# Designing a minibinder against SdhE

The target is FAD assembly factor SdhE from an Alphaproteobacteria bacterium.

Target sequence: MTANDRPDLERRRKRLRYGSWHRGMREVDLVLGRFADAHLDGFGERELDQFERILAHGDPDLYAWICGRQPLPAELDNDVMELIMNFKFAVHGTENK

Starting binder sequence: SLEELLKELFRKGEQFGPPPREEQQKNIELLRKYAKDEEEAEIVAEVAELRYKAIAARRAEAERRANQ

In silico complex, binder last:
Amino acid sequence: MTANDRPDLERRRKRLRYGSWHRGMREVDLVLGRFADAHLDGFGERELDQFERILAHGDPDLYAWICGRQPLPAELDNDVMELIMNFKFAVHGTENK
Amino acid sequence: SLEELLKELFRKGEQFGPPPREEQQKNIELLRKYAKDEEEAEIVAEVAELRYKAIAARRAEAERRANQ
Repeated sequence: MTANDRPDLERRRKRLRYGSWHRGMREVDLVLGRFADAHLDGFGERELDQFERILAHGDPDLYAWICGRQPLPAELDNDVMELIMNFKFAVHGTENK
Repeated sequence: SLEELLKELFRKGEQFGPPPREEQQKNIELLRKYAKDEEEAEIVAEVAELRYKAIAARRAEAERRANQ
């Protein structure tokens, strides 16, 4: 409750949202940027930690993990990664291209 | 553009490793110049700092494994 509304968390959400949209690989920008827009406002510190850990990886690896072409490393097998993968399959239709 | 500059700097960081700290700060100043306002300039600087740190951490881990 109060943890999710702390000013440091709101600044952290802004930074992570911006970083999600500005990675460089178009496909990754769209998945992570749209995910961030949809979800980060509801994330507390634990979820933001998990999301930031995910964002620390390079774009080709992230895309392969999100698409299911590569098994997740243990440190990324978390609730937020599950949400990202479900989000991609829910909104990733051919009409989004 | 800011997006093009970000993409180029980070692609180079992934390929060749993060540049020396002085050059990182110079690159961050350049990113700030391309930002549309002061809020974006602060955010992009923070993003770049963390991205360079993440690149360095992954490369240090890879180097540590290679030395085993």

Every structure and binding outcome here is a computed prediction, with no laboratory measurement behind it.

## Trial 1: V44L, R51H and R58M

How do V44L, R51H and R58M, all in the binder's helix 3, alter the way it recognises the target?

Result: Predicted recognition worsens, and the starting design remains the parent, the best design so far. In the parent, V44 rests on target Y18, R51 lies near the similarly charged target R23, and R58 touches target H57 while hydrogen-bonding to the backbone of target A56. The variant has no reliable pose, and we cannot single out one mutation.

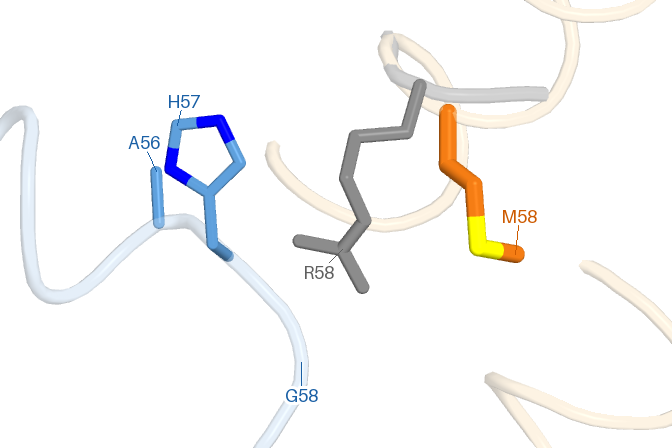
R58M near target A56, H57 and G58, overlaid on the parent's pose, with the old side chain gray, the new one orange and target residues blue. In every panel, a dashed line is a polar contact in that particular model; the text goes by what most predictions agree on, which may be fewer bonds.

## Trial 2: A54V

So if I introduce A54V in helix 3, does binding go down?

Result: Yes, it is predicted to drop, so we keep the parent. Binder A54 sits against target A56, whereas the valine variant cannot be placed with confidence. A branched side chain may need more room than this spot offers.

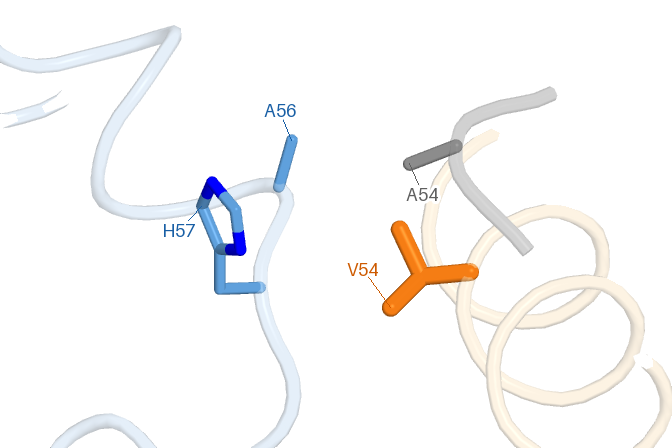
A54V beside target A56 and H57.

## Trial 3: R51H

Would R51H alone make a stronger or a weaker candidate for binding the target?

Result: Weaker, by prediction, and the parent stays. Histidine removes the positive charge near target R23 but finds no lasting partner, and binder V47 loses its packing on target R15 and Y18. Arginine's reach may be worth more than its apparent repulsion costs.

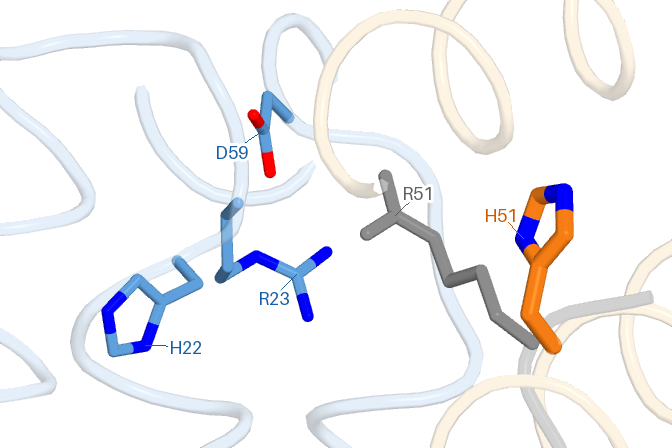
R51H with target H22, R23 and D59.

## Trial 4: E14L

Will E14L, in helix 1, let the binder engage the target more strongly?

Result: No, less strongly in the model, so we discard it. Binder E14 has no persistent target contact in this parent, yet leucine leaves the pose uncertain. The contacts do not explain the loss.

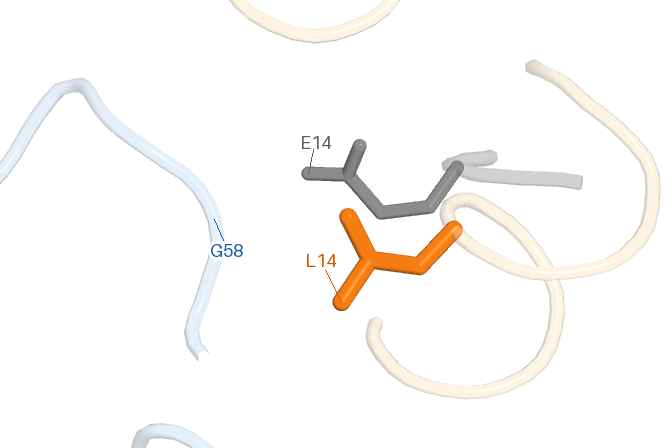
E14L near target G58.

## Trial 5: L6S

What does L6S, in helix 1, do to recognition?

Result: Predicted recognition worsens, and the parent stands. Binder L6 lies against the rings of target Y18 and H22; with serine, no dependable pose emerges. A small polar side chain probably cannot replace that hydrophobic cover.

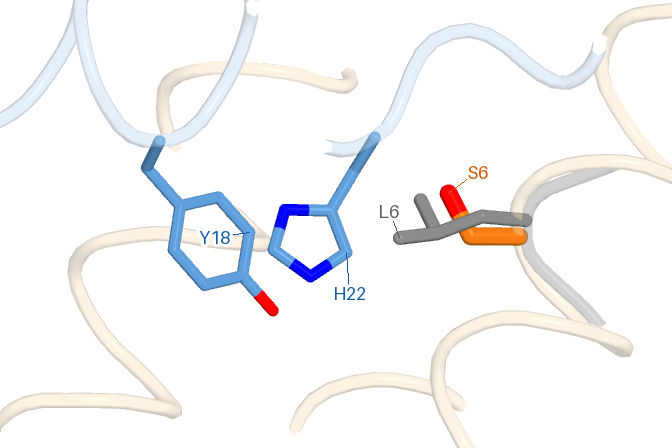
L6S near target Y18 and H22, overlaid on the parent's pose.

## Trial 6: F10L

If I introduce F10L in helix 1, does binding go down?

Result: No, predicted binding goes up, and this becomes the parent. Binder F10 has no stable target contact, and leucine only grazes target H22 and R23. Nearby, however, binder K7 gains packing on target H22 and a salt bridge to target D29. Removing the bulky ring may let helix 1 settle more favorably.

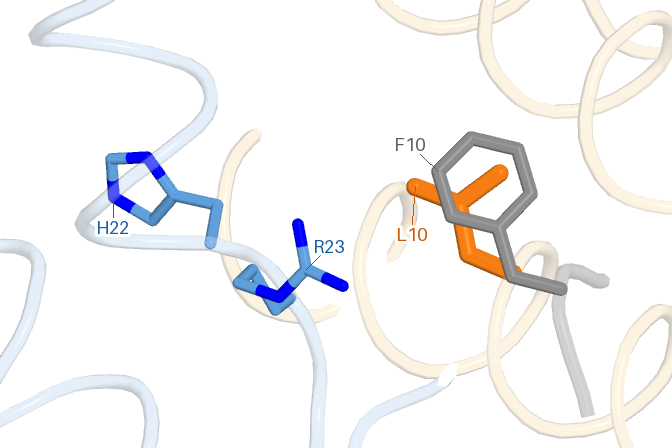
F10L beside target H22 and R23.

## Trial 7: A54L

Would A54L make a stronger or a weaker candidate?

Result: Much weaker, the model suggests, so alanine stays. Its fit against target A56 gives way to an unreliable pose. Valine and leucine both fare worse here, which points to a tight space.

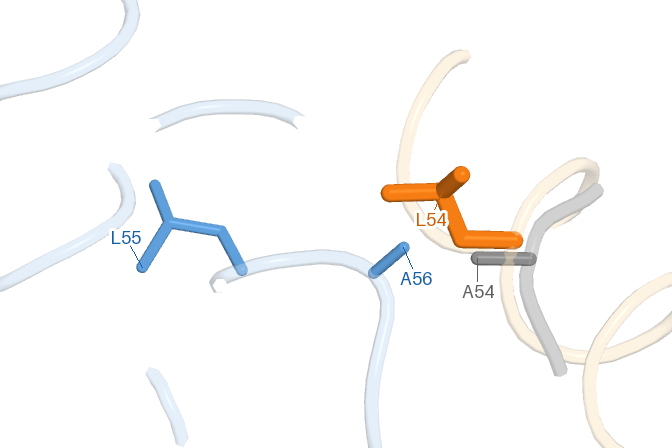
A54L beside target L55 and A56.

## Trial 8: L6I, G13A and N27L

Will L6I and G13A in helix 1, with N27L in helix 2, let the binder engage more strongly?

Result: Yes, more strongly by prediction, and all three carry forward. In this parent, binder L6 packs only on target Y18; isoleucine also reaches target H22. Binder R51 gains a hydrogen bond to the backbone of target H57, although binder K7 loses its bridge to target D29. Positions 13 and 27 have no steady target contact before or after. Alanine and leucine generally favor helices more than glycine and asparagine do, but we cannot apportion the credit.

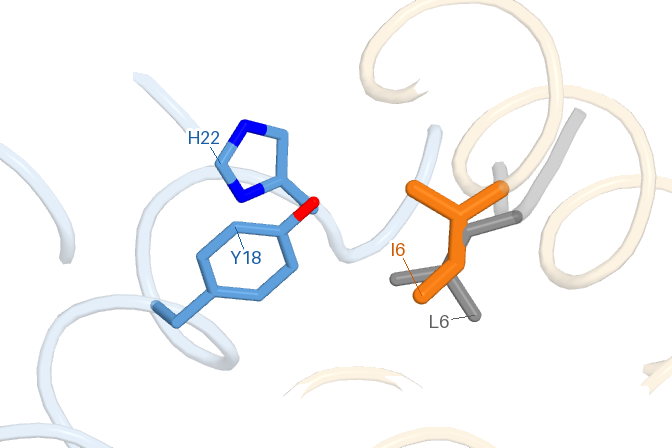
L6I against target Y18 and H22.

## Trial 9: L2K, K7E and L10K

How do L2K, K7E and L10K, all in helix 1, alter recognition?

Result: Predicted recognition worsens sharply, and we keep the parent. Position 2 loses its faint touch on target Y18, and position 7 keeps target G24 but leaves target H22. The new K10 hydrogen-bonds to that histidine's backbone, yet binder E3 loses its packing there, and binder R51 loses its bond to target H57. A new hydrogen bond apparently need not repay losses elsewhere.

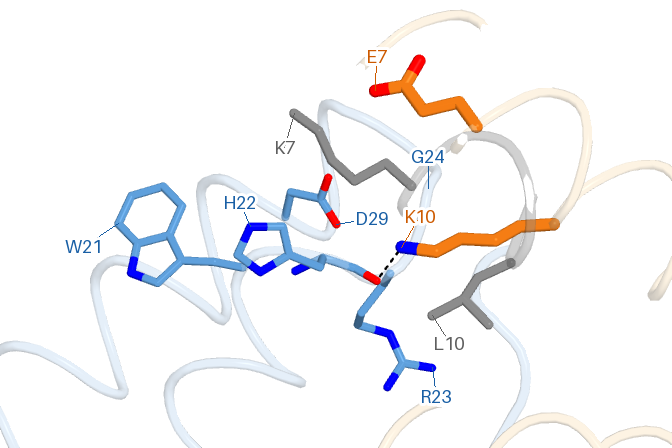
K7E and L10K with target W21, H22, R23, G24 and D29.

## Trial 10: E39F and V44I

So if I introduce E39F and V44I in helix 3, does binding go down?

Result: Yes, it drops steeply in the prediction, and neither is kept. In the parent, binder E39 forms a salt bridge with target K14, and V44 meets target Y18. The variant has no trustworthy pose. Phenylalanine cannot form that bridge, but either mutation could be responsible.

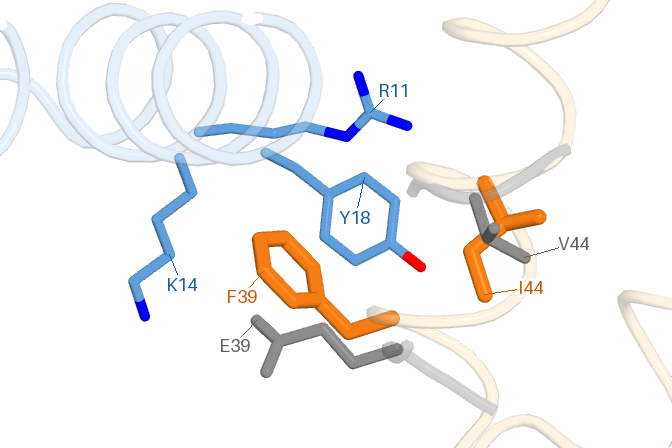
E39F and V44I near target R11, K14 and Y18.

## Trial 11: L2V, I43E and R51L

Would L2V, I43E and R51L together make a stronger or a weaker candidate?

Result: Far weaker, it seems from the model, so the parent stays. Binder L2 only brushes target Y18, but I43 packs on the target's R11, K14 and Y18. By now, binder R51 forms a salt bridge with target D59 and hydrogen-bonds to the backbones of target L55 and H57. The variant cannot be positioned reliably, plausibly because it puts charge into a packed site and removes those polar links.

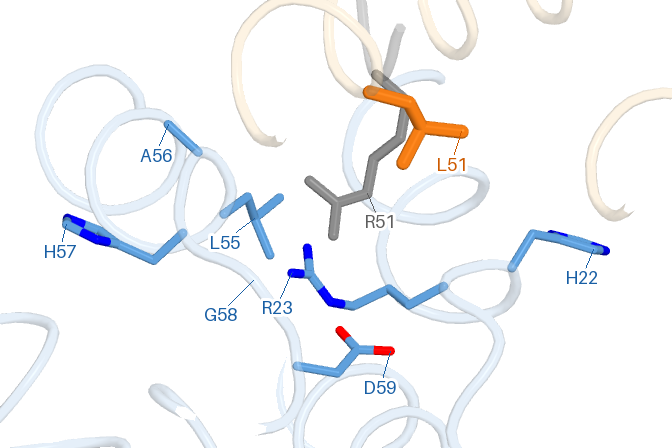
R51L with target R23, L55, H57 and D59.

## Trial 12: K7E and V44I

Will K7E with V44I let the binder engage more strongly?

Result: No, engagement is predicted to weaken, and we discard both. Binder E7 keeps lysine's packing on target H22 and G24 and adds a hydrogen bond to H22, but brings negative charge near target D29. I44 still meets target Y18, while binder V47 loses that ring and binder R51 loses its bond to target H57. Repulsion and disturbed packing could both contribute.

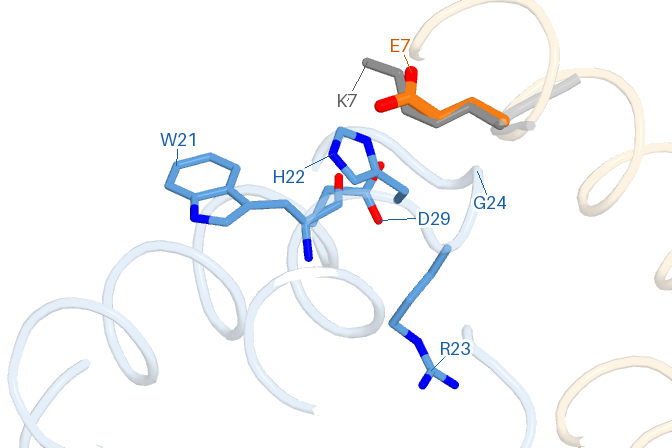
K7E with target H22, G24 and D29.

## Trial 13: E14S, E39H and R51G

How do E14S, E39H and R51G change recognition?

Result: Predicted recognition becomes much worse, leaving the parent in place. Binder E14 only skims target G58, D59 and P60, but E39 and R51 form salt bridges with target K14 and D59, respectively. The variant's pose is uncertain. Removing those charges is a plausible cause, and glycine may also loosen helix 3.

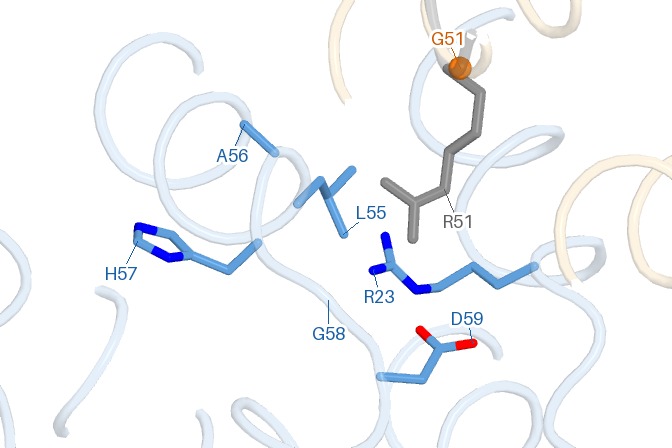
R51G near target R23, L55, H57 and D59, overlaid on the parent's pose.

## Trial 14: Y34L

If I introduce Y34L in helix 2, does binding go down?

Result: No, it is predicted to rise, and this is our new parent. Neither side chain makes a lasting target contact, so the interface offers no explanation. Leucine may suit the binder's own fold better.

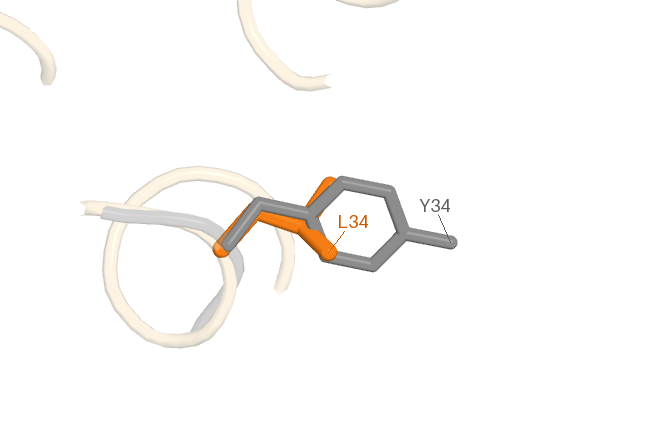
Y34L, with no target residue close enough to be drawn.

## Trial 15: V44I

Would V44I on its own make a stronger or a weaker candidate?

Result: A far weaker one, by prediction, so valine stays. Both side chains pack on target Y18, but with isoleucine, binder I6 loses target H22, binder R11 loses target G24, and binder R51 loses its bond to the backbone of target L55. One extra carbon seems enough to shift how the binder sits.

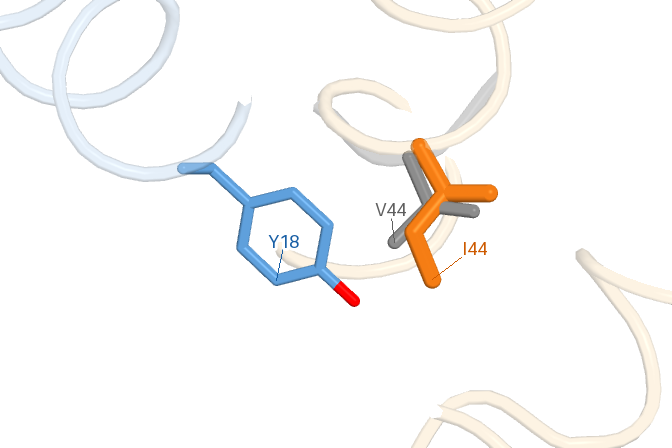
V44I against target Y18.

## Trial 16: R11K and E39P

Will R11K in helix 1 and E39P in helix 3 let the binder engage more strongly?

Result: No, much less strongly in the model, and the parent remains. Lysine preserves binder R11's packing on target G24. Proline gives up the salt bridge to target K14, and binder R51 loses its bond to target L55. Proline is the likelier culprit, though this pair does not isolate it.

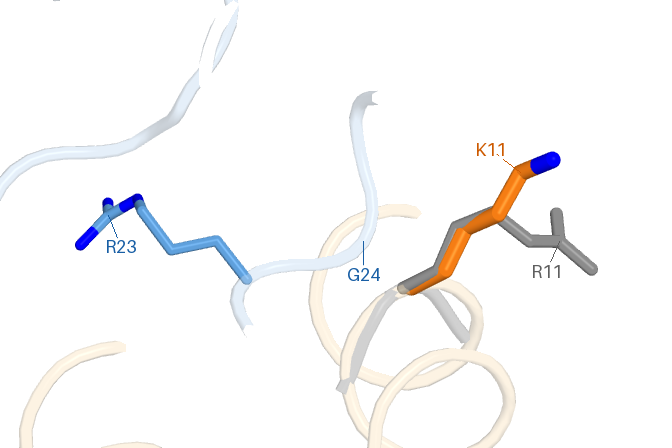
R11K near target R23 and G24.

## Trial 17: E42D and R58Y

How do E42D and R58Y, both in helix 3, alter recognition?

Result: Predicted recognition improves, and both carry forward. Binder position 42 makes only glancing contact with target R11, before and after. Tyrosine trades arginine's hydrogen bond to the backbone of target A56 for packing across target H57 and G58. Binder E14 now packs on target D59 and hydrogen-bonds to its backbone, despite their like charges. A flat ring may suit this loop, but neither mutation is tested alone.

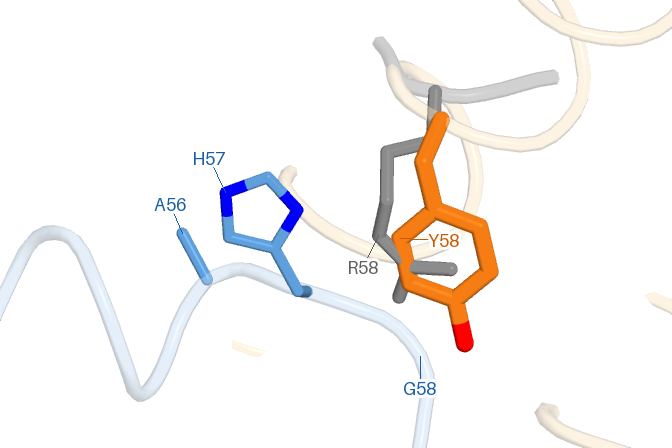
R58Y with target A56, H57 and G58.

## Trial 18: K7E and E39D

So if I introduce K7E and E39D, does binding go down?

Result: Yes, predicted binding falls sharply, so we keep the parent. Binder D39 retains the salt bridge to target K14 and adds one to target R11. But position 7 goes from packing on target H22 and G24 to scarcely reaching H22, while binder R11 loses target G24 and binder Y58 loses target H57. The lost packing may outweigh the added bridge.

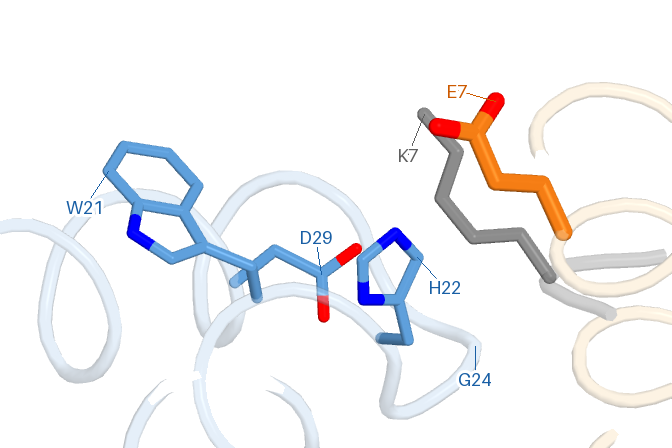
K7E near target W21, H22, G24 and D29.

## Trial 19: E14K, I43V and V44Y

Would E14K, I43V and V44Y make a stronger or a weaker candidate?

Result: Much weaker, the prediction says, and none is kept. In the parent, binder E14 lies against target G58 and D59, I43 against target K14 and Y18, and V44 against target Y18. Lysine might look like a natural partner for D59, yet the variant has no credible pose. Reshaping the packing around Y18 could mask any benefit.

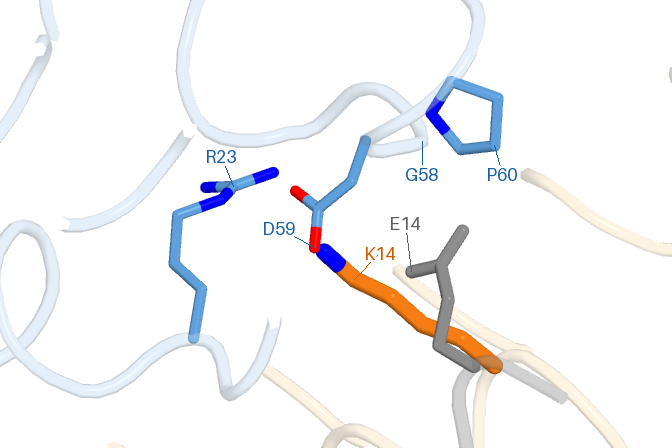
E14K near target R23, G58, D59 and P60, overlaid on the parent's pose.

## The final design

The best design comes from trial 17 and carries L6I, F10L, G13A, N27L, Y34L, E42D and R58Y. It is predicted to bind far better than the start, and its interface is modelled with confidence.

Final binder sequence: SLEELIKELLRKAEQFGPPPREEQQKLIELLRKLAKDEEEADIVAEVAELRYKAIAAYRAEAERRANQ

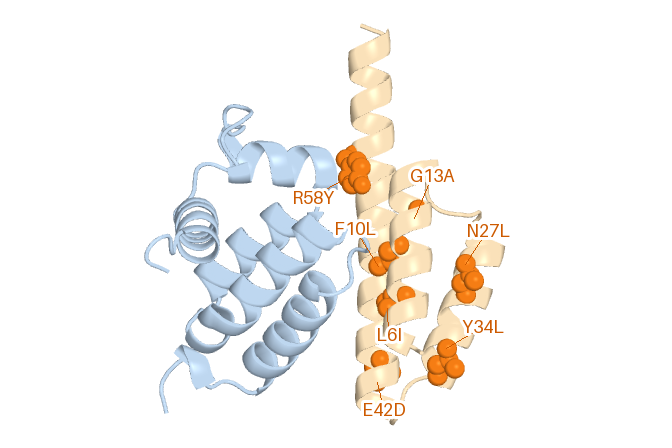
The final complex, with the target pale blue, the binder pale orange and side chains that differ from the start as orange spheres.

## What does this target want from a binder?

The predictions favor a closely fitted hydrophobic face on helix 3. Binder I43, V44, V47 and L50 cover the target helix bearing K14, R15, Y18 and G19, with valine preferred to isoleucine at 44 and a small alanine at 54 against target A56. Acidic side chains border that face: binder E39 pairs with target K14, and E46 with target R11 and R15.

At target residues L55 to D59, the models favor a long, positive R51 that reaches both backbone and acid, and they accommodate an aromatic Y58 and a polar E14. Around target H22 and G24, they favor packing from binder E3, I6, K7 and R11, with an aliphatic side chain at 6 and leucine over phenylalanine at 10. Away from the interface, they prefer leucine to tyrosine at 34.

They disfavor extra bulk at 44 or 54, serine at 6, leucine at 14 and histidine at 51. Every variant with glutamate at 7 or a replacement for E39 also fares worse, though those mutations always come with others. Above all, the predictions favor preserving the fit of the whole interface over gaining an isolated hydrogen bond or salt bridge.